Reading a nanobody interface with an acyl carrier protein

The starting design is a 112-residue nanobody that sits against a largely helical patch of its target, an acyl carrier protein from Lachnospiraceae.

Target sequence: MILDDIKEIINETFKINKEIIEMGTPLYNGGLNLNSIQLLELTVSIEEYYEKEFNPDDLTEENFSNVEKLCQLIEEKLL

Starting design: EVQLVESGGGLVQAGGSLRLSCVASGIRPSLIDVAWYRQPPGNERDWVATIIMFFPEYADSVKGRFTVSRDNAKNTLYLQMNSLEPEDTATYYCWDGIRNIWGQGTLVTVSS

The two are predicted to dock like this:
């Protein structure tokens, strides 16, 4: 369910095909290969979707390393 | 409204070190897209270093000598300056890229 939301957000924000997005897909340094500006855009899009802001301390390399980590962060902090 | 206040500037001899601070205050300050710039006497303001999310970037002239960091609990951006050279003499400004807000600056003078 969170995975489906993230696939939709990524598709709408970056026009990346949802079929290549899986739990293990890296967000940066491979996979979707997002840069720092795109990661910020993704963060803002997620916050708008769930209508809640991340604590900046949670915006870490590990939490944004792949789709699974990002889904876990969302479940723990935004839901 | 968010305000930025720089501090830590001063006179230092070449080869020395200095740490600058930029404290953000106001309603919900956050330091997600922040930078240091500097303006040498009689010159334009030049980019020094930036943090976006968790990615620091540096101007070529300061790589290996300067380190940008932040402490979110204190809403403070830091610039650690090592191996200072007379060419580093400038007023240093912090900048919030989300709000497009500048601090008032802190003067760094590096003597030979």
């Amino acid at each position: 369910m969170i995975l489906d939301d993230i696939k939709e957000i990524i598709n709408e924000t970056f026009k990346i095909n949802k079929e290549i997005i899986e739990m293990g897909t890296p967000l940066y340094n491979g996979g979707l290969n997002l840069n720092s500006i795109q990661l910020l855009e993704l963060t803002v899009s997620i916050e708008e979707y769930y209508e809640k802001e991340f604590n900046p301390d949670d915006l870490t390399e590990e939490n944004f390393s792949n789709v699974e980590k990002l889904c876990q962060l969302i479940e723990e902090k935004l839901l | 409204e968010v305000q930025l206040v720089e501090s830590g500037g001063g006179l230092v001899q070449a080869g020395g070190s200095l740490r600058l601070s930029c404290v953000a205050s106001g309603i919900r300050p956050s330091l997600i897209d922040v930078a240091w710039y500097r303006q040498p006497p009689g010159n334009e303001r030049d980019w020094v270093a930036t943090i976006i999310m968790f990615f620091p970037e540096y101007a070529d002239s300061v790589k290996g000598r300067f380190t940008v960091s932040r402490d979110n609990a204190k809403n403070t951006l830091y610039l650690q300056m090592n191996s200072l050279e007379p060419e580093d003499t400038a007023t240093y400004y912090c900048w919030d890229g989300i709000r497009n807000i500048w601090g008032q600056g802190t003067l760094v003078t590096v003597s030979s």

Residues are numbered sequentially along each chain, not by an antibody scheme. The binder's CDR2 loop lays I52, M53, F54 and F55 across target Y28, S36, L39, L40, L59, T60, E61 and F64. In CDR1, I32 touches target L59 and R28 forms a salt bridge with target E53, while framework N72 hydrogen-bonds to target D57. All structures and outcomes here are computed predictions, not measurements. Each mutant is built on, and compared with, the best design so far, called the incumbent; mutations always refer to the binder.

1. Problem: Would M53W in CDR2 hurt the binder's grip on the target? Solution: Yes, predicted binding weakens greatly. M53 lies among target L39, L40, L59 and F64, but with tryptophan the binder cannot be placed confidently. The rigid double ring is probably too large for this hydrophobic hollow.

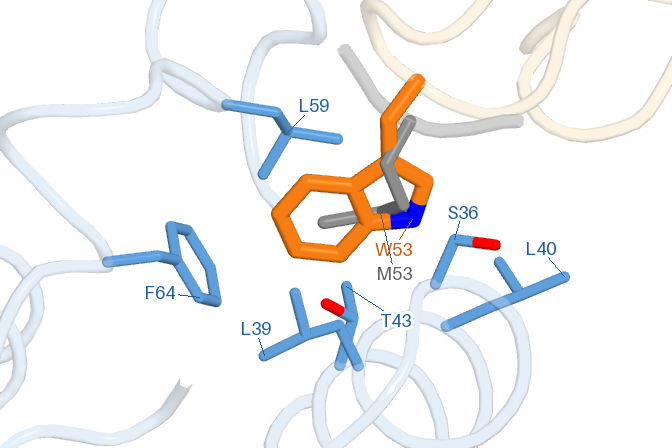
M53W near target L39, L40, L59 and F64, with the old side chain gray, the new one orange and target residues blue. Dashes in these pictures mark polar contacts in a single prediction; the text follows the consensus of the predictions, so the two can differ.

2. Problem: Does I52L in CDR2 compromise binding? Solution: Yes, modelled binding is compromised. I52 rests against target S36 and L40, and the mutant has no reliable placement. Leucine is as large and as oily as isoleucine, so the position of the branch may matter.

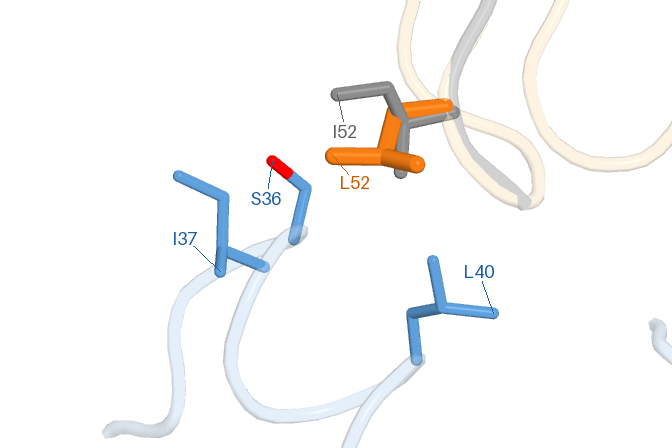
I52L beside target S36, I37 and L40.

3. Problem: Suppose M53L were present. Would the nanobody become a poorer binder? Solution: No, it is predicted to be a better one, and becomes the incumbent. L53 keeps target L39 and L40 and trades L59 and F64 for T43. Binder I32 gains target L40 and P56, while binder F54 loses target L39. The more compact leucine may let the loops settle more favorably.

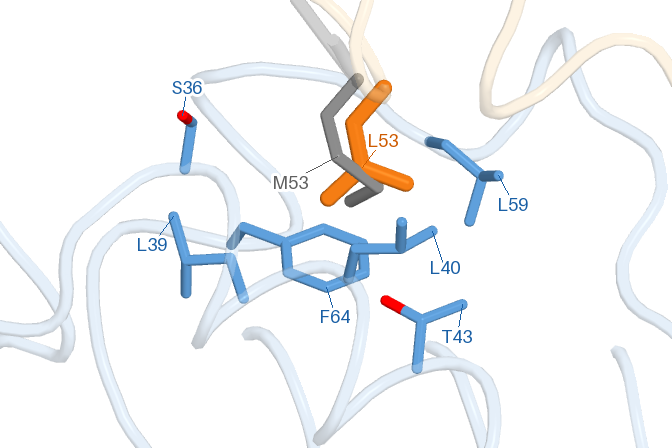
M53L among target L39, L40, T43, L59 and F64.

4. Problem: Does the mutant with R28N, I52V and F54Y hold the target more tightly? Solution: Seemingly not; its predicted grip loosens sharply. R28 only grazes target E53 in the incumbent, whereas I52 and F54 are well engaged. Shortening I52 or adding a hydroxyl to binder F54 could spoil packing, but the mutant's placement is uncertain and the causes cannot be separated.

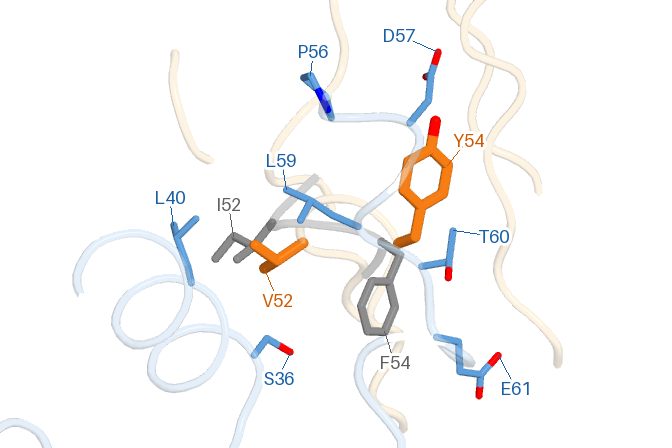
F54Y and I52V near target S36, L40, L59, T60 and E61.

5. Problem: Is it true that I32W with L53W would leave binding unaffected? Solution: No, computed binding drops steeply, and no dependable arrangement emerges. I32 and L53 both touch target L40, so two tryptophans probably crowd the same area. This fits the earlier result for tryptophan at position 53.

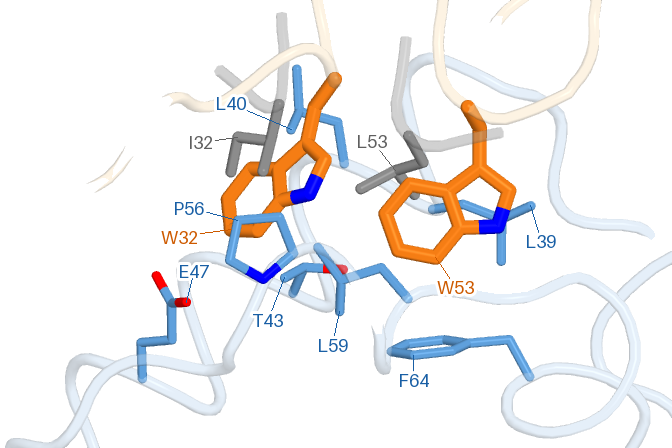
L53W and I32W near target L39, L40, T43, P56 and L59.

6. Problem: Would F54L strengthen the binder's grip? Solution: No, it greatly weakens the modelled grip. Binder F54 spans target Y28, L59, T60, E61 and F64, and leucine leaves the docking uncertain. Hydrophobicity alone appears insufficient here, and a broad, flat ring may be needed.

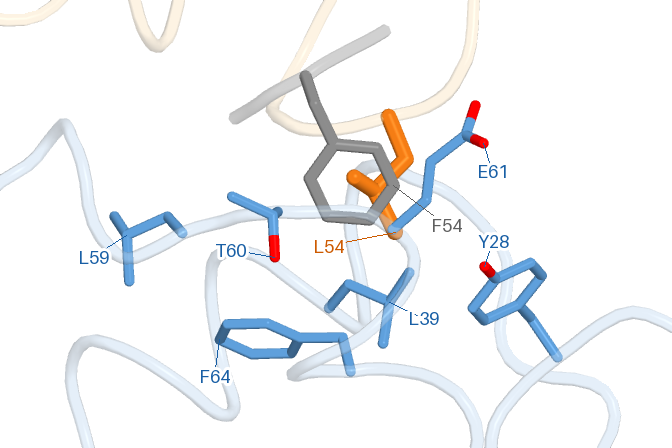
F54L among target Y28, L59, T60, E61 and F64.

7. Problem: Would L53P with F54S hurt the grip? Solution: Yes, binding is expected to be far weaker, and the complex cannot be modelled with confidence. Proline restricts the backbone and serine removes the aromatic ring, so either could disrupt CDR2's packing around target L39, L40 and L59.

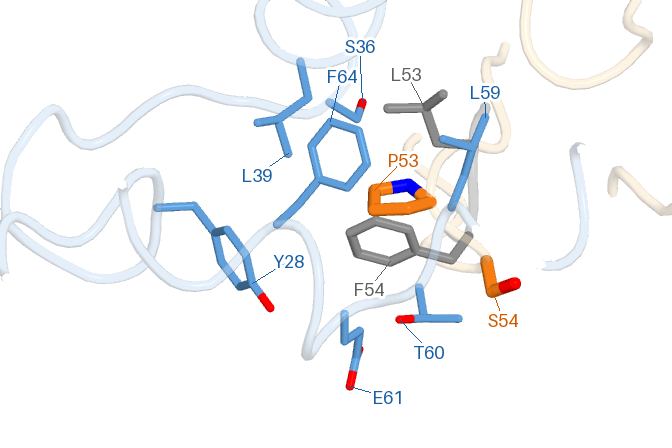
L53P and F54S near target Y28, L39, L59 and F64.

8. Problem: Does F54W, together with I98M in CDR3, compromise binding? Solution: No, predicted binding is about the same, and the incumbent stays. W54 keeps phenylalanine's partners and adds target L39, while M98 touches target L40 as I98 does. Binder L53 gains target L59, but binder I32 loses target P56 and L59, so gains and losses may cancel.

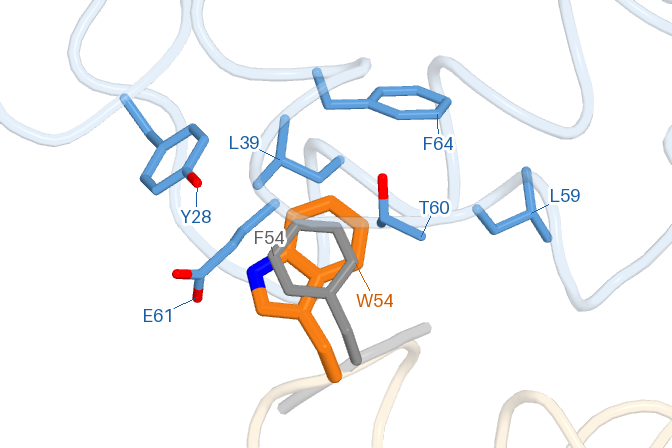
F54W among target Y28, L39, L59, T60, E61 and F64.

9. Problem: Suppose S30R in CDR1 and F54W were present. Would this be a poorer binder? Solution: No, a better one by prediction, and both mutations enter the incumbent. S30 only brushes target P56. R30 forms salt bridges with target E47 and E53, leans on E53 and P56, and hydrogen-bonds to the backbone of target F54. W54 again adds target L39, and I32 loses target L59. Arginine's fit to this acidic patch is a plausible source of the gain, though neither mutation is tested alone.

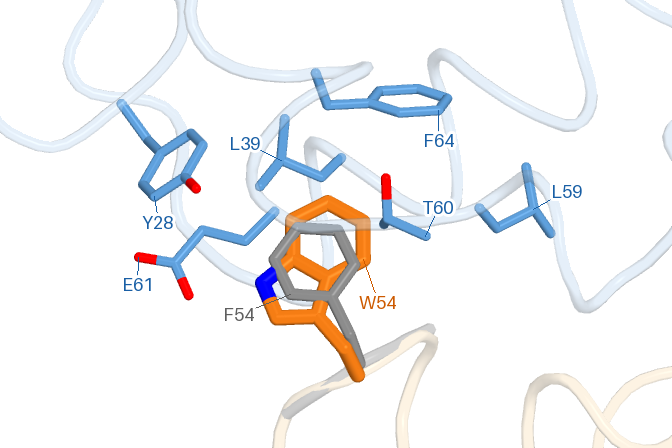
F54W with target Y28, L39, L59 and F64 nearby.

10. Problem: Does the I32Y mutant hold on more tightly? Solution: Seemingly not; its computed grip loosens. Y32 keeps target L40 and P56, adds T43 and L59, and hydrogen-bonds to E47. However, binder R30 loses target P56 and its bond to the target F54 backbone. Tyrosine may win its contacts at a neighbor's expense.

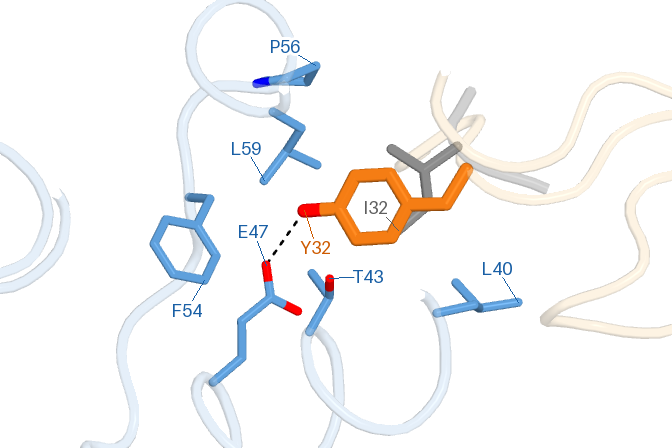
I32Y near target L40, T43, E47, P56 and L59.

11. Problem: Is it true that R30N would leave binding unaffected? Solution: No, predicted binding drops. N30 hydrogen-bonds to target E53 and still touches P56, but the salt bridges and backbone bond disappear. This single mutation suggests that arginine's charge and reach matter.

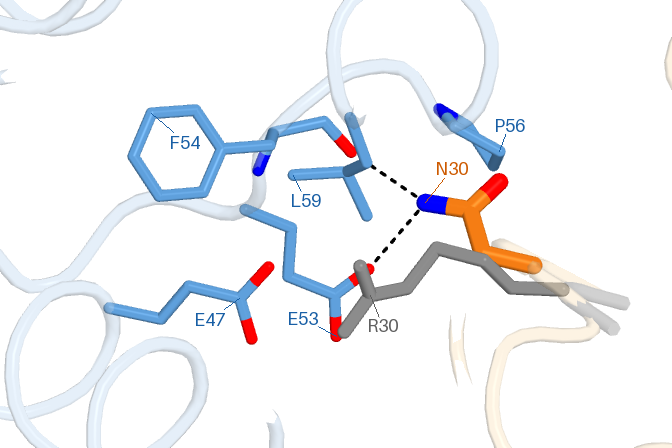
R30N near target E47, E53, F54 and P56.

12. Problem: Would I52H strengthen the grip? Solution: No, the modelled grip is far weaker. H52 keeps target S36 and L40, adding I37 and a hydrogen bond to S36. Binder I32 gains target L59 and L53 gains target T43, while I98 loses target L40. These contacts do not explain so large a fall, though burying a polar ring may be costly.

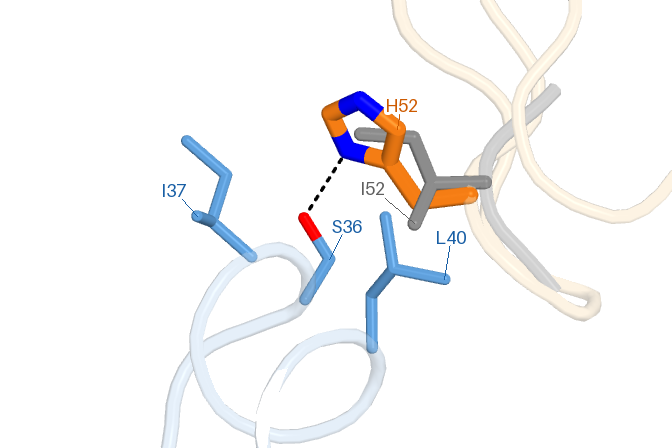
I52H beside target S36, I37 and L40.

13. Problem: Would R30D, I32M and F55P together hurt the grip? Solution: Yes, expected binding weakens severely, leaving no trustworthy placement. Aspartate could repel target E47 and E53, methionine alters the side chain facing target L40 and P56, and proline removes the ring lying on target Y28, S36 and L39. Their separate shares are unknown.

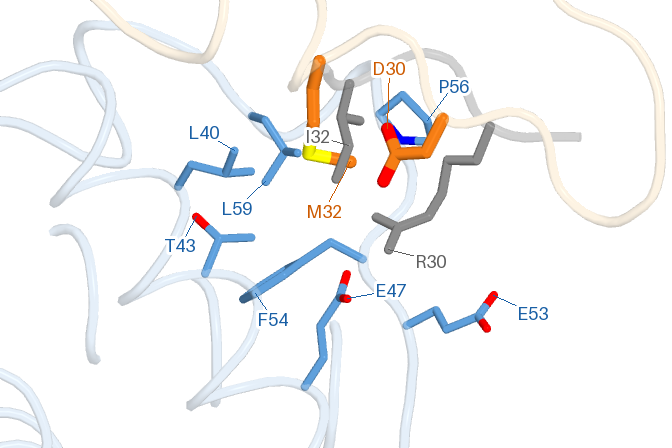
R30D and I32M near target L40, E47, E53 and P56.

14. Problem: Do I32L and D33Y in CDR1, with I98M, compromise binding? Solution: They don't; they strengthen predicted binding, and all three join the incumbent. Each position keeps target L40. L32 trades target P56 for L59, and both Y33 and the unchanged I52 reach target I37. Replacing a charge with an aromatic ring plausibly suits this oily surface, but the gain belongs to the set.

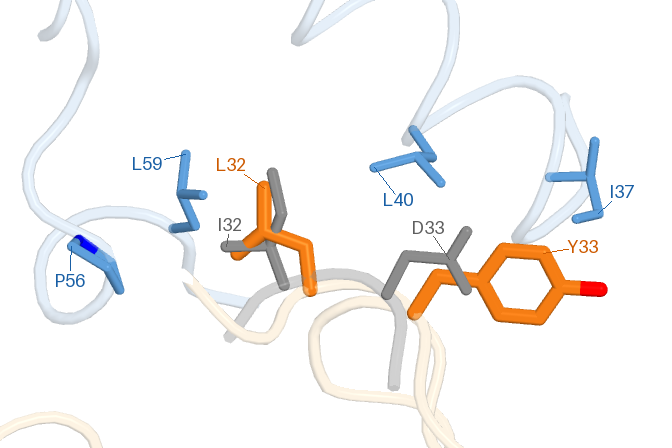
I32L and D33Y near target I37, L40, P56 and L59.

15. Problem: Suppose I52H, L53I and W54M were present. Would this be a poorer binder? Solution: Yes, a far poorer one as modelled. H52 hydrogen-bonds to target S36 but loses L40, M54 loses target Y28, and Y33 loses target I37. New contacts, including I53 with target L59, apparently cannot compensate. Both the histidine and the missing ring at position 54 echo earlier losses.

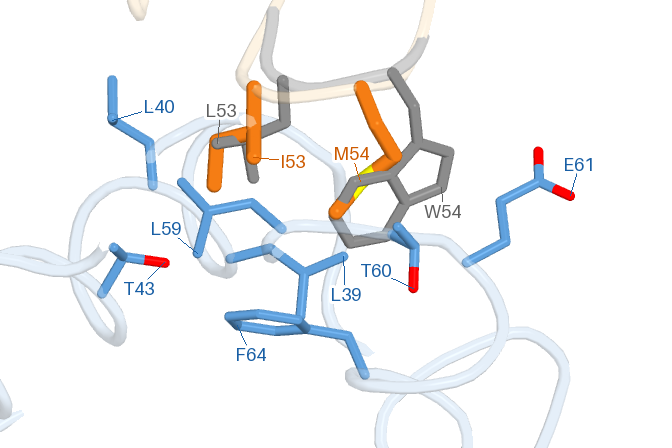
W54M and L53I near target L39, L40, L59, E61 and F64.

16. Problem: Does the mutant with P29V in CDR1 and N100E in CDR3 hold on more tightly? Solution: Seemingly not; its predicted grip stays similar, and the incumbent remains. Neither position touches the target consistently before or after, which probably explains the tolerance.

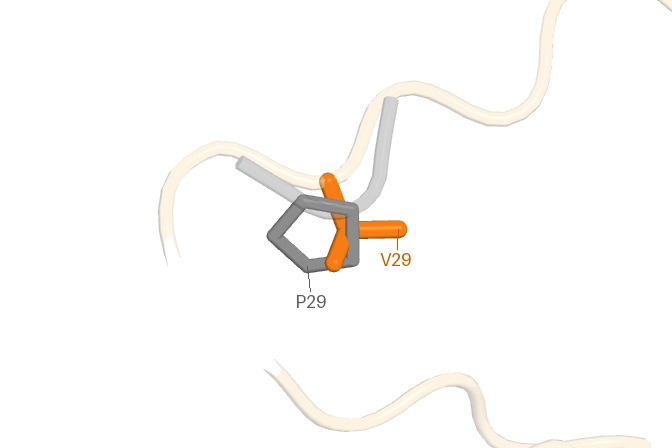
P29V, with no target residue close enough to be drawn.

17. Problem: Is it true that L32F with L53A would leave binding unaffected? Solution: No, computed binding drops heavily. F32 adds target T43, but A53 loses hold of target L39 and L40, probably leaving a gap. Binder R30 also loses its bond to the target F54 backbone, as it does beside tyrosine at position 32, and Y33 loses target I37. Either mutation may contribute.

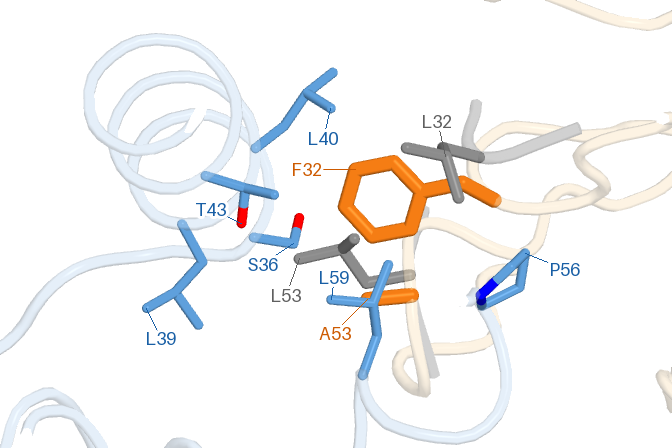
L32F and L53A near target L39, L40, T43 and L59.

18. Problem: Would Y33I with F55S strengthen the grip? Solution: No, the predicted grip weakens. I33 keeps target L40 but misses I37. S55 hydrogen-bonds to target S36, giving up phenylalanine's packing against Y28, S36 and L39. The polar bond seems a poor exchange for the lost surface.

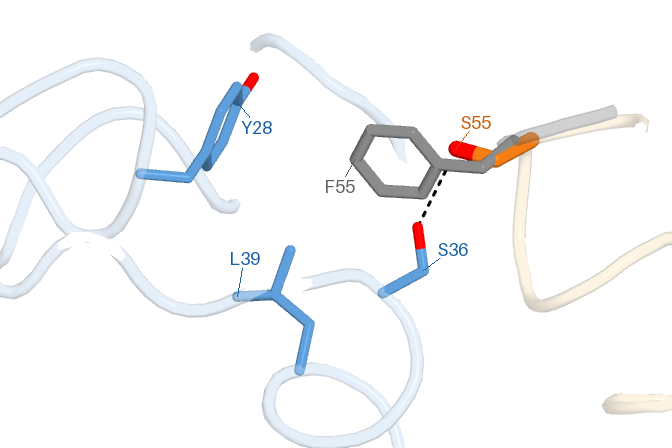
F55S beside target Y28, S36 and L39.

19. Problem: Would R30K with L53M hurt the grip? Solution: Yes, modelled binding weakens. K30 keeps the target E47 salt bridge and P56 contact but loses E53 and the backbone bond. M53 gives up target L39 for L59 and F64. Lysine may lack arginine's bridging ability, but methionine already trails leucine at position 53, so lysine's own cost is unclear.

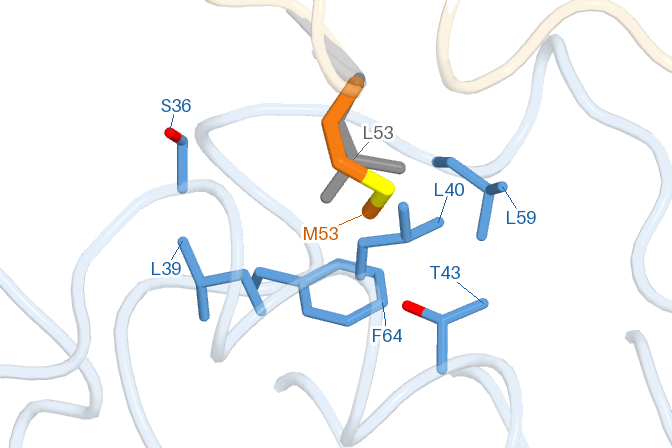
L53M among target L39, L40, L59 and F64.

The best design overall is mutant 14, carrying S30R, I32L, D33Y, M53L, F54W and I98M. It is predicted to bind far better than the starting design, and its interface is modelled with confidence.

Final design: EVQLVESGGGLVQAGGSLRLSCVASGIRPRLLYVAWYRQPPGNERDWVATIILWFPEYADSVKGRFTVSRDNAKNTLYLQMNSLEPEDTATYYCWDGMRNIWGQGTLVTVSS

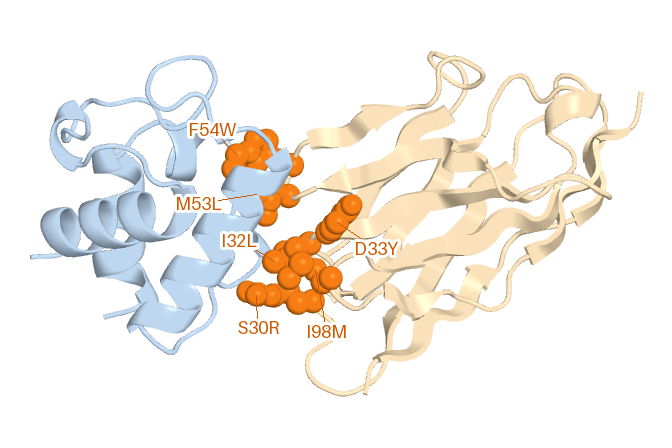
The whole final complex, with the target pale blue, the binder pale orange and side chains that differ from the start as orange spheres.

The predictions favor a binder that covers the target's hydrophobic patch with a closely fitted CDR2. That means isoleucine at position 52, leucine at 53 against target L39 and L40, and tryptophan or phenylalanine at 54 against target Y28, L59 and F64. Phenylalanine at 55 also looks useful, though it is only ever changed alongside other positions.

In CDR1, they favor arginine at 30 to bridge target E47 and E53, with a medium-sized aliphatic residue at 32. Binder L32, Y33 and M98 are favored as a group around target L40. The predictions argue against tryptophan at 53, leucine or histidine at 52, losing the ring at 54 or the positive charge at 30, and aromatic residues at 32 that add contacts while disturbing the nearby arginine.